The binder covers a patch of strands and loops on an Ig-like domain-containing protein from Pancrustacea. The strands offer an exposed tryptophan and leucine alongside charged side chains, while the loops add small residues, a glutamate and a histidine.

Target sequence: MRCNSVLDSPTCAPNQTRVHGVAKQEKANISCTVEANPPEVHFRWTFNNSAETVDVAPAHIGRGLMAPRTSTLSYTPMTEHDYGTLLCWASNRIGGQRHPCVFHIIAAGECILRRK

Starting antibody Fv: VH: DVQLQESGPSLVKPSQTLSLTCSVTGDSIIFYRWSWIRKFPGNRLEYMGYVDYADNTNYNPSLKSRISITRDTSKNQYYLDLNSVTTEDTATYYCANTSKQYWGQGTLVTVSA VL: DIVLTQSPATLSVTPGNSVSLSCRASQSIKDSLHWYQQKSHESPRLLIKFAKELLSGIPSRFSGSGSGTDFTLSINSVETEDFGMYFCQQVREFPHTFGGGTKLEIK

Predicted structure:
């Protein structure tokens, strides 16, 4: 690997599925991909609803670590408080994301016809 | 261990701006929602507002035109500015992350001529 | 704003006895109610979130019940360390209003 004069902290890759309809007690895989140089990144997930912002437990992270610069979170909403936004934060040796990747988790039971 | 510490004046004159700083150590303020809550004489609590990871703010309507909550992630600090104070703003002011239950010890601010 | 009414304002109890504190909301908040304890010169301490979820490190003598508009914090066999102020807080919609509090004091 050659020295690269263009090093920067990670940013969200474009063209990712940002809205996920998920029924209660249904598992969904939420994938987050970043652009990063250096490409070695560490991921962190937080969840945000109207009441709180909390860390996502590590046990739910890493199911899809087969793709580069990608983290896959196994997410299962159990109560109405589990609908909101999942935030994906990546860091490399340069620094962490200033702006997270944002994924919206909405209830699937009201809108079976999911649209882009 | 995570610590929150309020700092600022303990006495402010009516019509002035009350400005407080919350200094956070042991965790980064980038990822979370950060709040100001005050306790009046007589033990009434008021949720004043918060700033989030994207610098979005939400303020109690009772304070809307007077309140500003901002953050400086490079200093790991966030701030309260409350304009045009009156004696009714005398309270103990807490900085807090209520999701993770981090609380400062509180600082009494008295508004008096 | 959602108004939370706590009763009684003051509750006197002999240690060892059990008590119940009431919180009533002006409209349904489903289970979006938190209970805090605050002792003199201390920061608020969250005991119970979402009506019934006891936080880690809180003694099992504390419990919460209710949904909709009527909520109860129960303390089974009150200990001397339990005296102080108790506040409910709704987290259904912003602003996350607090109740007026119940003072738990020694009889």
């Amino acid at each position: 690997m050659r020295c690269n004069s263009v090093l920067d902290s990670p940013t969200c890759a474009p063209n990712q599925t940002r809205v996920h309809g998920v029924a209660k007690q249904e598992k969904a895989n939420i994938s987050c991909t970043v652009e990063a140089n250096p490409p070695e990144v560490h991921f962190r997930w937080t969840f945000n609803n109207s009441a709180e912002t909390v860390d996502v437990a590590p046990a739910h992270i890493g199911r899809g670590l087969m793709a580069p610069r990608t983290s896959t979170l196994s997410y299962t909403p159990m109560t109405e408080h589990d609908y909101g936004t999942l935030l994906c934060w990546a860091s490399n040796r340069i620094g962490g994301q200033r702006h997270p990747c944002v994924f919206h988790i909405i209830a699937a039971g009201e809108c079976i016809l999911r649209r882009k | 261990d995570v610590q929150l510490q309020e700092s600022g004046p303990s006495l402010v004159k009516p019509s002035q701006t009350l400005s407080l700083t919350c200094s956070v150590t042991g965790d980064s303020i980038i990822f979370y929602r950060w709040s100001w809550i005050r306790k009046f004489p007589g033990n009434r609590l008021e949720y004043m507002g918060y700033v989030d990871y994207a610098d979005n703010t939400n303020y109690n309507p009772s304070l809307k035109s007077r309140i500003s909550i901002t953050r400086d992630t490079s200093k790991n600090q966030y701030y309260l500015d409350l304009n045009s104070v009156t004696t009714e703003d005398t309270a103990t002011y807490y900085c807090a992350n209520t999701s993770k239950q981090y609380w400062g010890q509180g600082t009494l601010v008295t508004v008096s001529a | 704003d959602i108004v939370l009414t706590q009763s009684p304002a003051t509750l006197s109890v002999t240690p060892g006895n059990s008590v119940s504190l009431s919180c009533r909301a002006s409209q349904s908040i489903k289970d979006s109610l938190h209970w805090y304890q605050q002792k003199s010169h201390e920061s608020p301490r969250l005991l119970i979130k979402f009506a019934k979820e006891l936080l880690s490190g809180i003694p099992s003598r504390f419990s919460g019940s209710g949904s909709g508009t009527d909520f109860t914090l129960s303390i089974n066999s009150v200990e001397t360390e339990d005296f102080g102020m108790y506040f409910c807080q709704q987290v259904r919609e912003f602003p996350h209003t607090f109740g007026g509090g119940t003072k738990l004091e020694i009889k």

All structures and binding effects here are computed predictions, and none comes from an experiment. The prefixes H: and L: mark the binder's heavy and light chains, and unprefixed residues belong to the target. Numbering is sequential along each chain. Each mutant is built on, and compared with, the current lead, initially the starting design.

## Mutant 1: H:S99->L

H:S99->L is strongly disfavored by the calculation. In CDR-H3, the serine lies against E52 and T53 and hydrogen-bonds to the T53 backbone. Leucine keeps only the T53 packing. H:R33 also loses its hydrogen bonds to N48 and the S50 backbone, and L:K49 its salt bridge to E52, suggesting that the bulkier side chain unsettles the surrounding polar network.

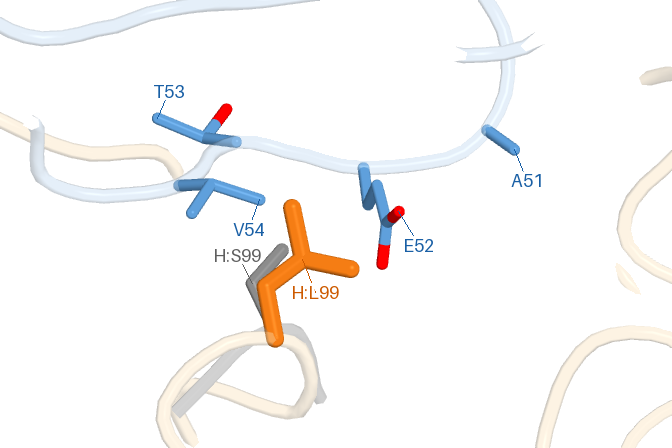
H:S99->L, with the old side chain in gray, the new one in orange, and target residues A51, E52, T53 and V54 in blue. Throughout, dashed lines are the polar contacts of just the one model drawn; only those that persist from model to model count as bonds in the text.

## Mutant 2: L:V91->Y

L:V91->Y is predicted to weaken binding greatly. Either side chain at this CDR-L3 position rests on A51, but with tyrosine the salt bridge from L:K49 to E52 disappears. The ring gains no new partner and may be too large for the space.

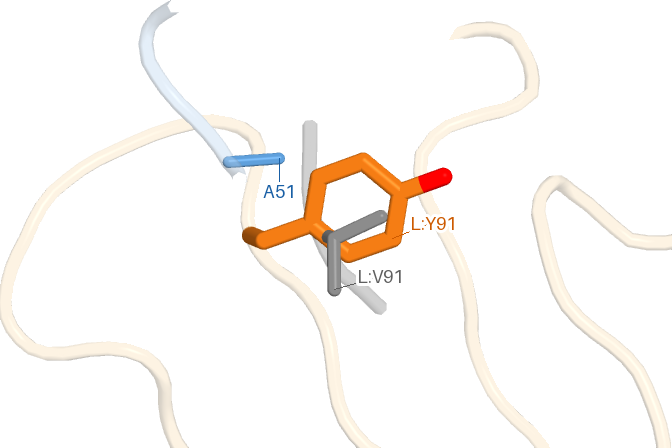
L:V91->Y beside target residue A51.

## Mutant 3: H:S99->Y + L:K30->R

The calculation disfavors H:S99->Y + L:K30->R. Tyrosine lies on T53 and V54, giving up serine's E52 contact and its bond to the T53 backbone, and H:R33 lets go of N48. In CDR-L1, arginine preserves lysine's salt bridge to E80, so the contacts cast more suspicion on the tyrosine.

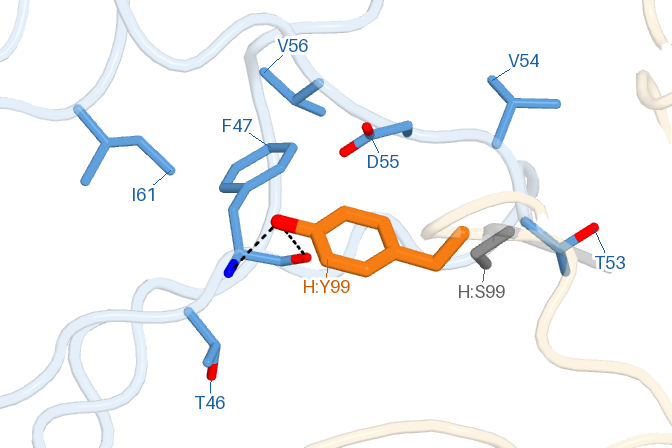
H:S99->Y among target residues including T53, V54 and D55.

## Mutant 4: L:K30->R

Alone, L:K30->R leaves predicted binding essentially unchanged, and it is not kept. Either positive side chain pairs with E80. This supports the inference that H:S99->Y caused the previous setback.

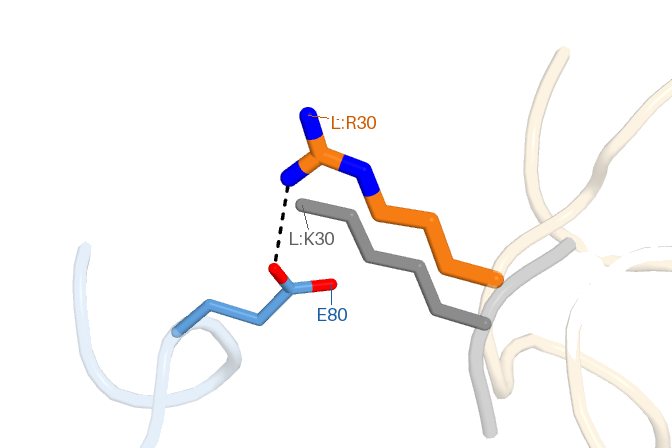
L:K30->R beside target residue E80.

## Mutant 5: H:Y32->E + L:S32->H

H:Y32->E + L:S32->H is heavily disfavored by the calculation. In the current lead, H:Y32 of CDR-H1 hydrogen-bonds to R44 and D55, while L:S32 only grazes H81. The mutant cannot be placed reliably on the target, so its contacts are unknown. Repulsion between the glutamate and D55 is one possible cause, and crowding near H81 another.

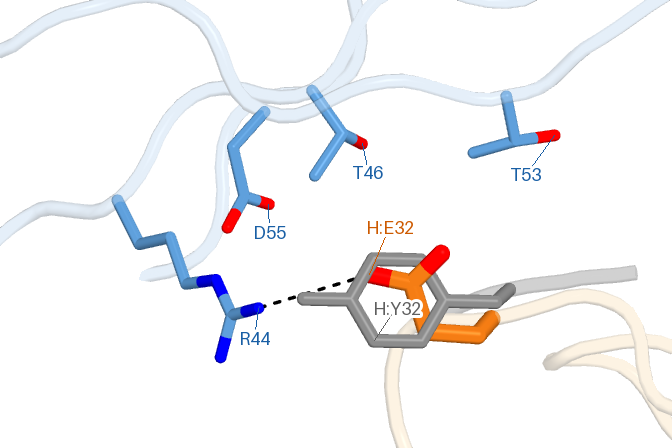
H:Y32->E with target residues R44, T46, T53 and D55.

## Mutant 6: H:S99->Y + L:F50->R

Much weaker binding is predicted for H:S99->Y + L:F50->R. Tyrosine spreads across E52, T53 and V54 but again lacks the bond to the T53 backbone. In CDR-L2, arginine trades phenylalanine's packing against A51 and E52 for a salt bridge to E52. It still touches H81, though L:D31 no longer packs there. The new charge pair apparently cannot offset the combined losses.

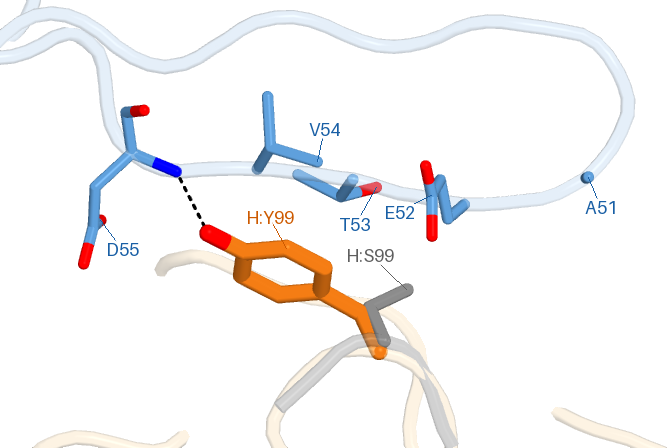
H:S99->Y along target residues A51 to D55.

## Mutant 7: H:Y32->H + L:D31->N

The calculation strongly disfavors H:Y32->H + L:D31->N. Histidine keeps a hydrogen bond to D55 and touches T53, but the bond to R44 goes, as does that between H:R33 and N48. In CDR-L1, asparagine retains the H81 contacts while removing a negative charge near E80. That looks helpful in principle, but the effects of the two substitutions cannot be separated.

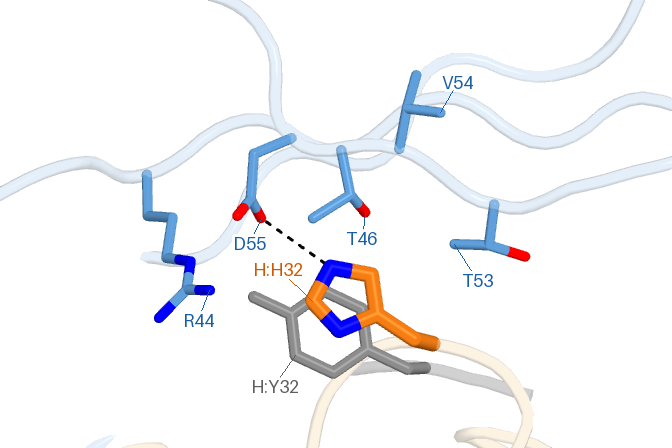
H:Y32->H with target residues including R44, T53 and D55.

## Mutant 8: H:F31->L + L:F50->Q

H:F31->L + L:F50->Q is predicted to weaken binding sharply. It removes the aromatic ring that covers R44 and W89 from CDR-H1, and the one that covers A51, E52 and H81 from CDR-L2. No trustworthy arrangement of the complex emerges, so the loss of these flat packing surfaces is only a plausible explanation.

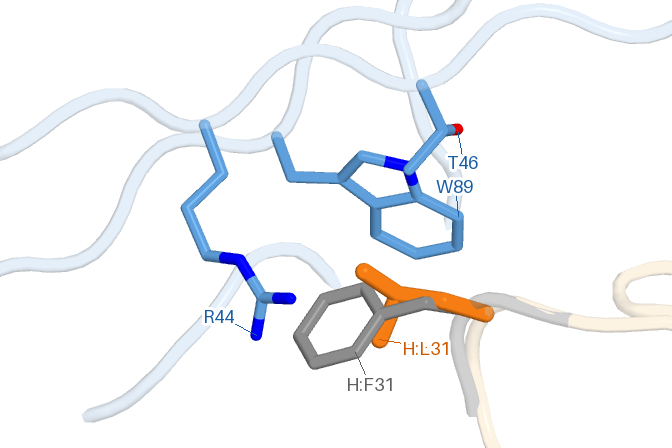
H:F31->L with target residues R44, T46 and W89.

## Mutant 9: H:T98->P + L:F94->H

H:T98->P + L:F94->H is favored by the calculation and becomes the current lead. Neither position, in CDR-H3 and CDR-L3 respectively, touches the target consistently before or after. Elsewhere, H:I30 gains packing against R98, while H:R33 loses its N48 bond and H:S99 its T53 packing. These contacts do not explain the gain. An indirect effect on loop shape is possible, since proline restricts the backbone.

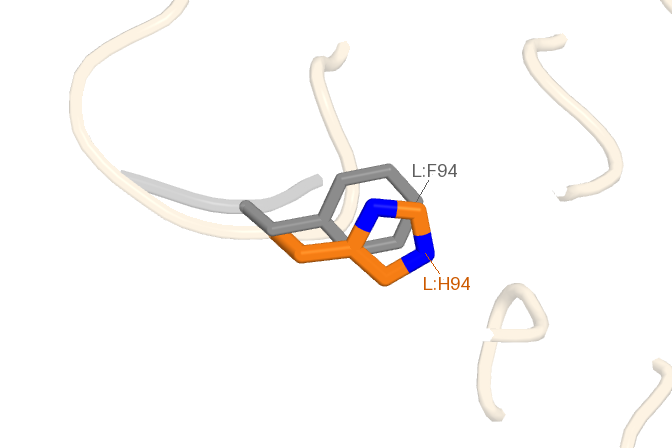
L:F94->H, with no target residue near enough to be drawn.

## Mutant 10: H:F31->W + L:V91->A

Against the new lead, H:F31->W + L:V91->A is predicted to weaken binding greatly. Tryptophan covers R44 and W89 as phenylalanine does, but alanine only brushes S50 and A51. The light chain also loses the L:K30 salt bridge to E80, L:F50 packing on E52 and L:H96 packing on A51. Together with mutant 2, this suggests that valine is a good size for L:91, although the tryptophan may share the blame.

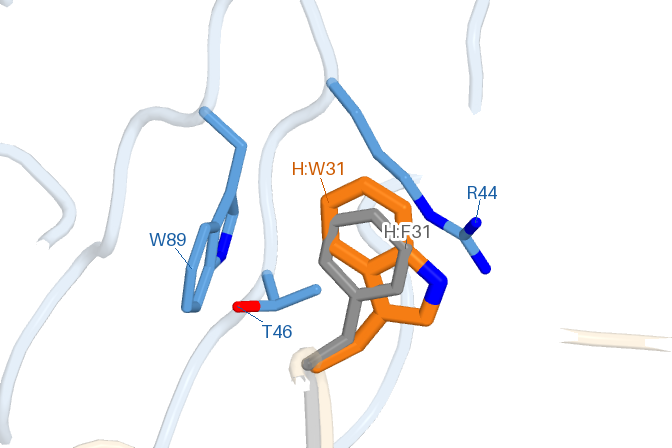
H:F31->W with target residues R44, T46 and W89.

## Mutant 11: H:Y53->N + L:K49->A

The calculation heavily disfavors H:Y53->N + L:K49->A. In the current lead, H:Y53 of CDR-H2 sits on the hydrophobic patch of L87, W89 and P100, and the framework residue L:K49 pairs with E52. The mutant's binding geometry is too uncertain to read, but a small amide is unlikely to replace the ring, and alanine cannot form a salt bridge.

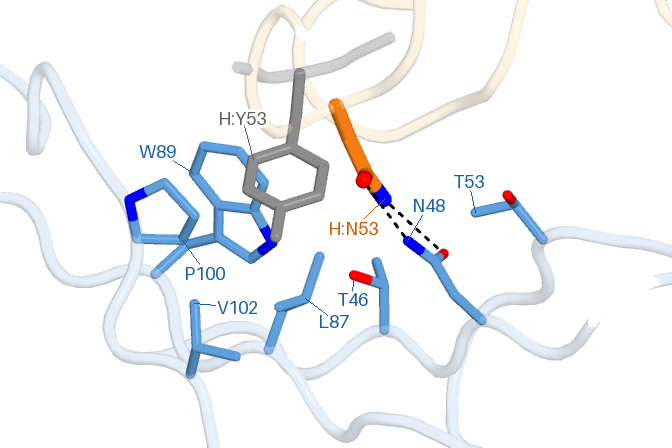
H:Y53->N among target residues including L87, W89 and P100.

## Mutant 12: H:S99->I + L:D31->N

Weaker binding is predicted for H:S99->I + L:D31->N. Isoleucine keeps the E52 contact and asparagine those with H81, but neighboring L:K30 loses its salt bridge to E80. Removing the like charge near E80 again fails to yield a better design, though in both cases another substitution could mask a benefit.

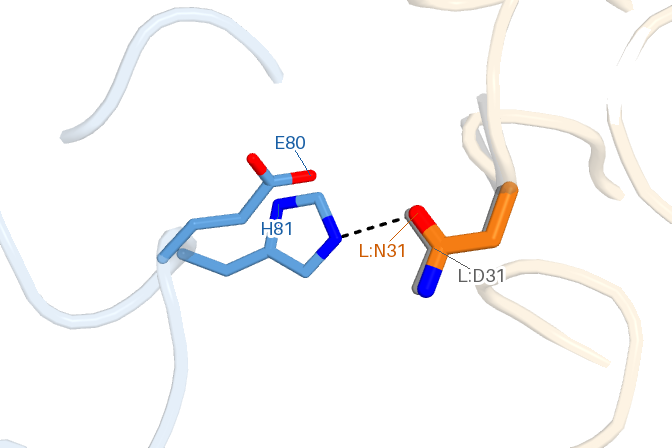
L:D31->N beside target residues E80 and H81.

## Mutant 13: H:F31->G + H:R33->M

H:F31->G + H:R33->M is strongly disfavored by the calculation. Glycine strips the ring from R44 and W89, and methionine cannot make arginine's hydrogen bond to the N49 backbone, leaving both positions with only glancing contact. The rest of CDR-H1 rearranges: R44 bonds to the H:I30 backbone instead of H:D27 and H:Y32, H:I30 leaves R98, and H:Y32 meets T46. The new contacts seem to be poor compensation.

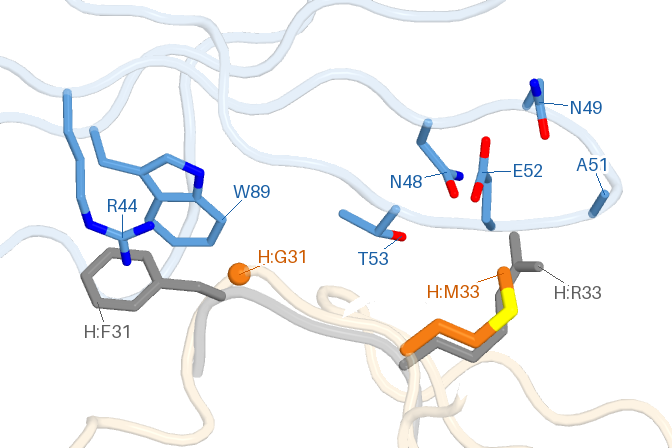
H:F31->G + H:R33->M with target residues including R44, N48, N49 and W89.

## Mutant 14: H:F31->Y

H:F31->Y is about neutral in the calculation, so the current lead stands. Tyrosine preserves the packing against R44 and W89. H:S99 gains a hydrogen bond to E52, while H:I30 slips off R98 and L:H96 off A51. The site appears to tolerate a hydroxyl on its ring.

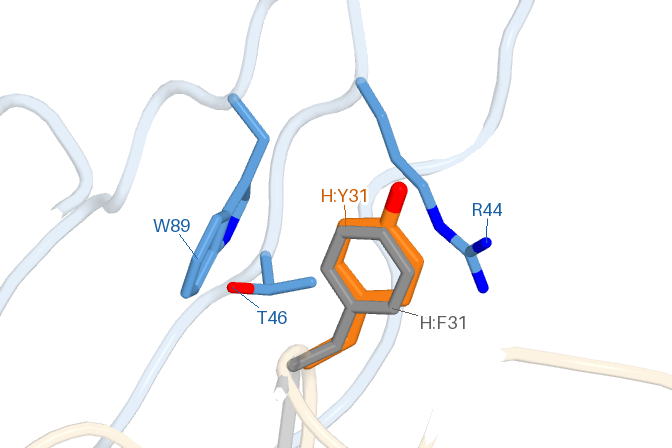
H:F31->Y with target residues R44, T46 and W89.

## Mutant 15: L:H96->F

L:H96->F is predicted to strengthen binding and is carried forward. In CDR-L3, phenylalanine gives up histidine's hydrogen bond to the S50 backbone but stays against A51. H:R33 now bonds to the A51 backbone and leans on E52, and H:S99 hydrogen-bonds to E52. A nonpolar ring may suit the alanine's methyl group better and help seat this target loop against the heavy chain.

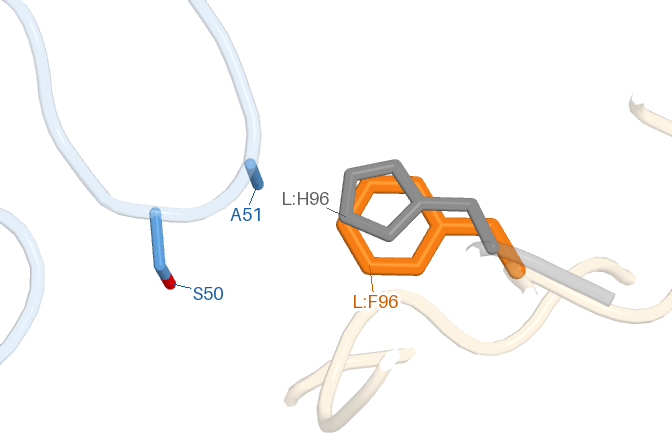
L:H96->F beside target residues S50 and A51.

## Mutant 16: H:Y32->L + H:D55->G

The calculation favors H:Y32->L + H:D55->G, making it the current lead. Leucine gives up tyrosine's contacts with R44 and D55, hydrogen bonds included, and lies along T53 and V54, while H:R33 regains its bond to N48. H:55, in CDR-H2, makes no lasting target contact as either residue. The gain could reflect leucine's fit against the strand, glycine's backbone freedom, or both.

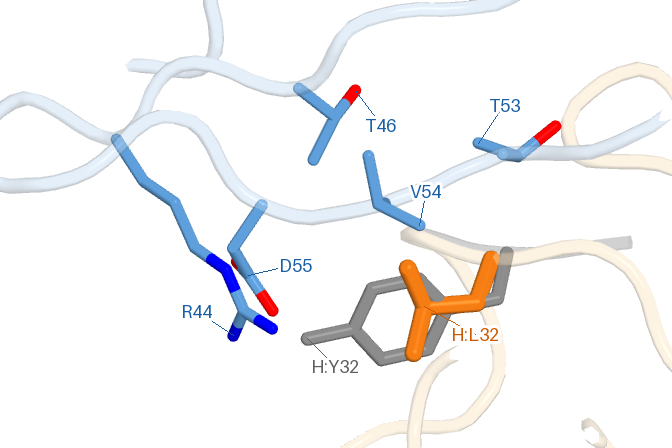
H:Y32->L with target residues R44, T46, T53, V54 and D55.

## The resulting design

The best design overall carries H:Y32->L + H:D55->G + H:T98->P + L:F94->H + L:H96->F. It is predicted to bind much more strongly than the starting design, and its interface is modelled with confidence.

Final sequence: VH: DVQLQESGPSLVKPSQTLSLTCSVTGDSIIFLRWSWIRKFPGNRLEYMGYVDYAGNTNYNPSLKSRISITRDTSKNQYYLDLNSVTTEDTATYYCANPSKQYWGQGTLVTVSA VL: DIVLTQSPATLSVTPGNSVSLSCRASQSIKDSLHWYQQKSHESPRLLIKFAKELLSGIPSRFSGSGSGTDFTLSINSVETEDFGMYFCQQVREHPFTFGGGTKLEIK

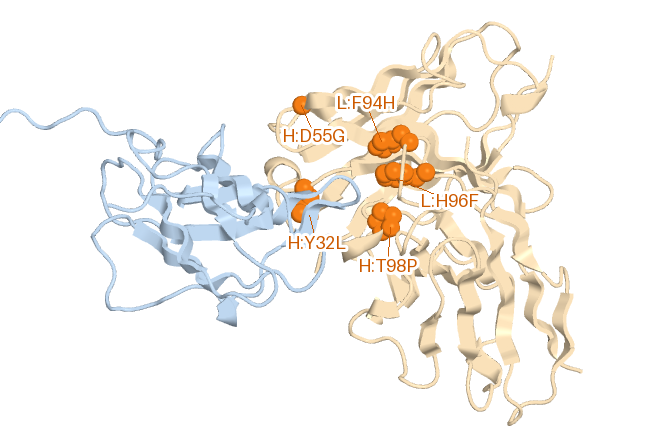
The whole final complex, with the target in pale blue, the binder in pale orange, and side chains that differ from the start as orange spheres.

## What this target asks of a binder

Around W89, the predictions favor hydrophobic cover from H:I30, H:Y53 and a phenylalanine or tyrosine at H:31. Around A51, they favor rings at L:50 and L:96 and a medium-sized valine at L:91. The stretch from N48 to T53 suits polar partners, with H:R33 bonding to N48 and the loop backbone, and a small serine at H:99. At H:32, leucine against T53 and V54 can replace a hydrogen-bonding tyrosine, at least alongside H:G55.

Complementary charges complete the modelled interface: H:D27 with R44, H:K100 with D55, L:K49 with E52, and L:R92 with E80. L:D31 holds H81 despite the like charge nearby. Positions outside the contact surface also deserve attention, as the favored pairing of H:P98 and L:H94 shows.

The predictions argue against enlarging H:99 or L:91. With less certainty, because the substitutions come in pairs, they also argue against shrinking L:91, placing glutamate or histidine at H:32, removing the rings at H:31, H:53 or L:50, and giving up H:R33 or L:K49.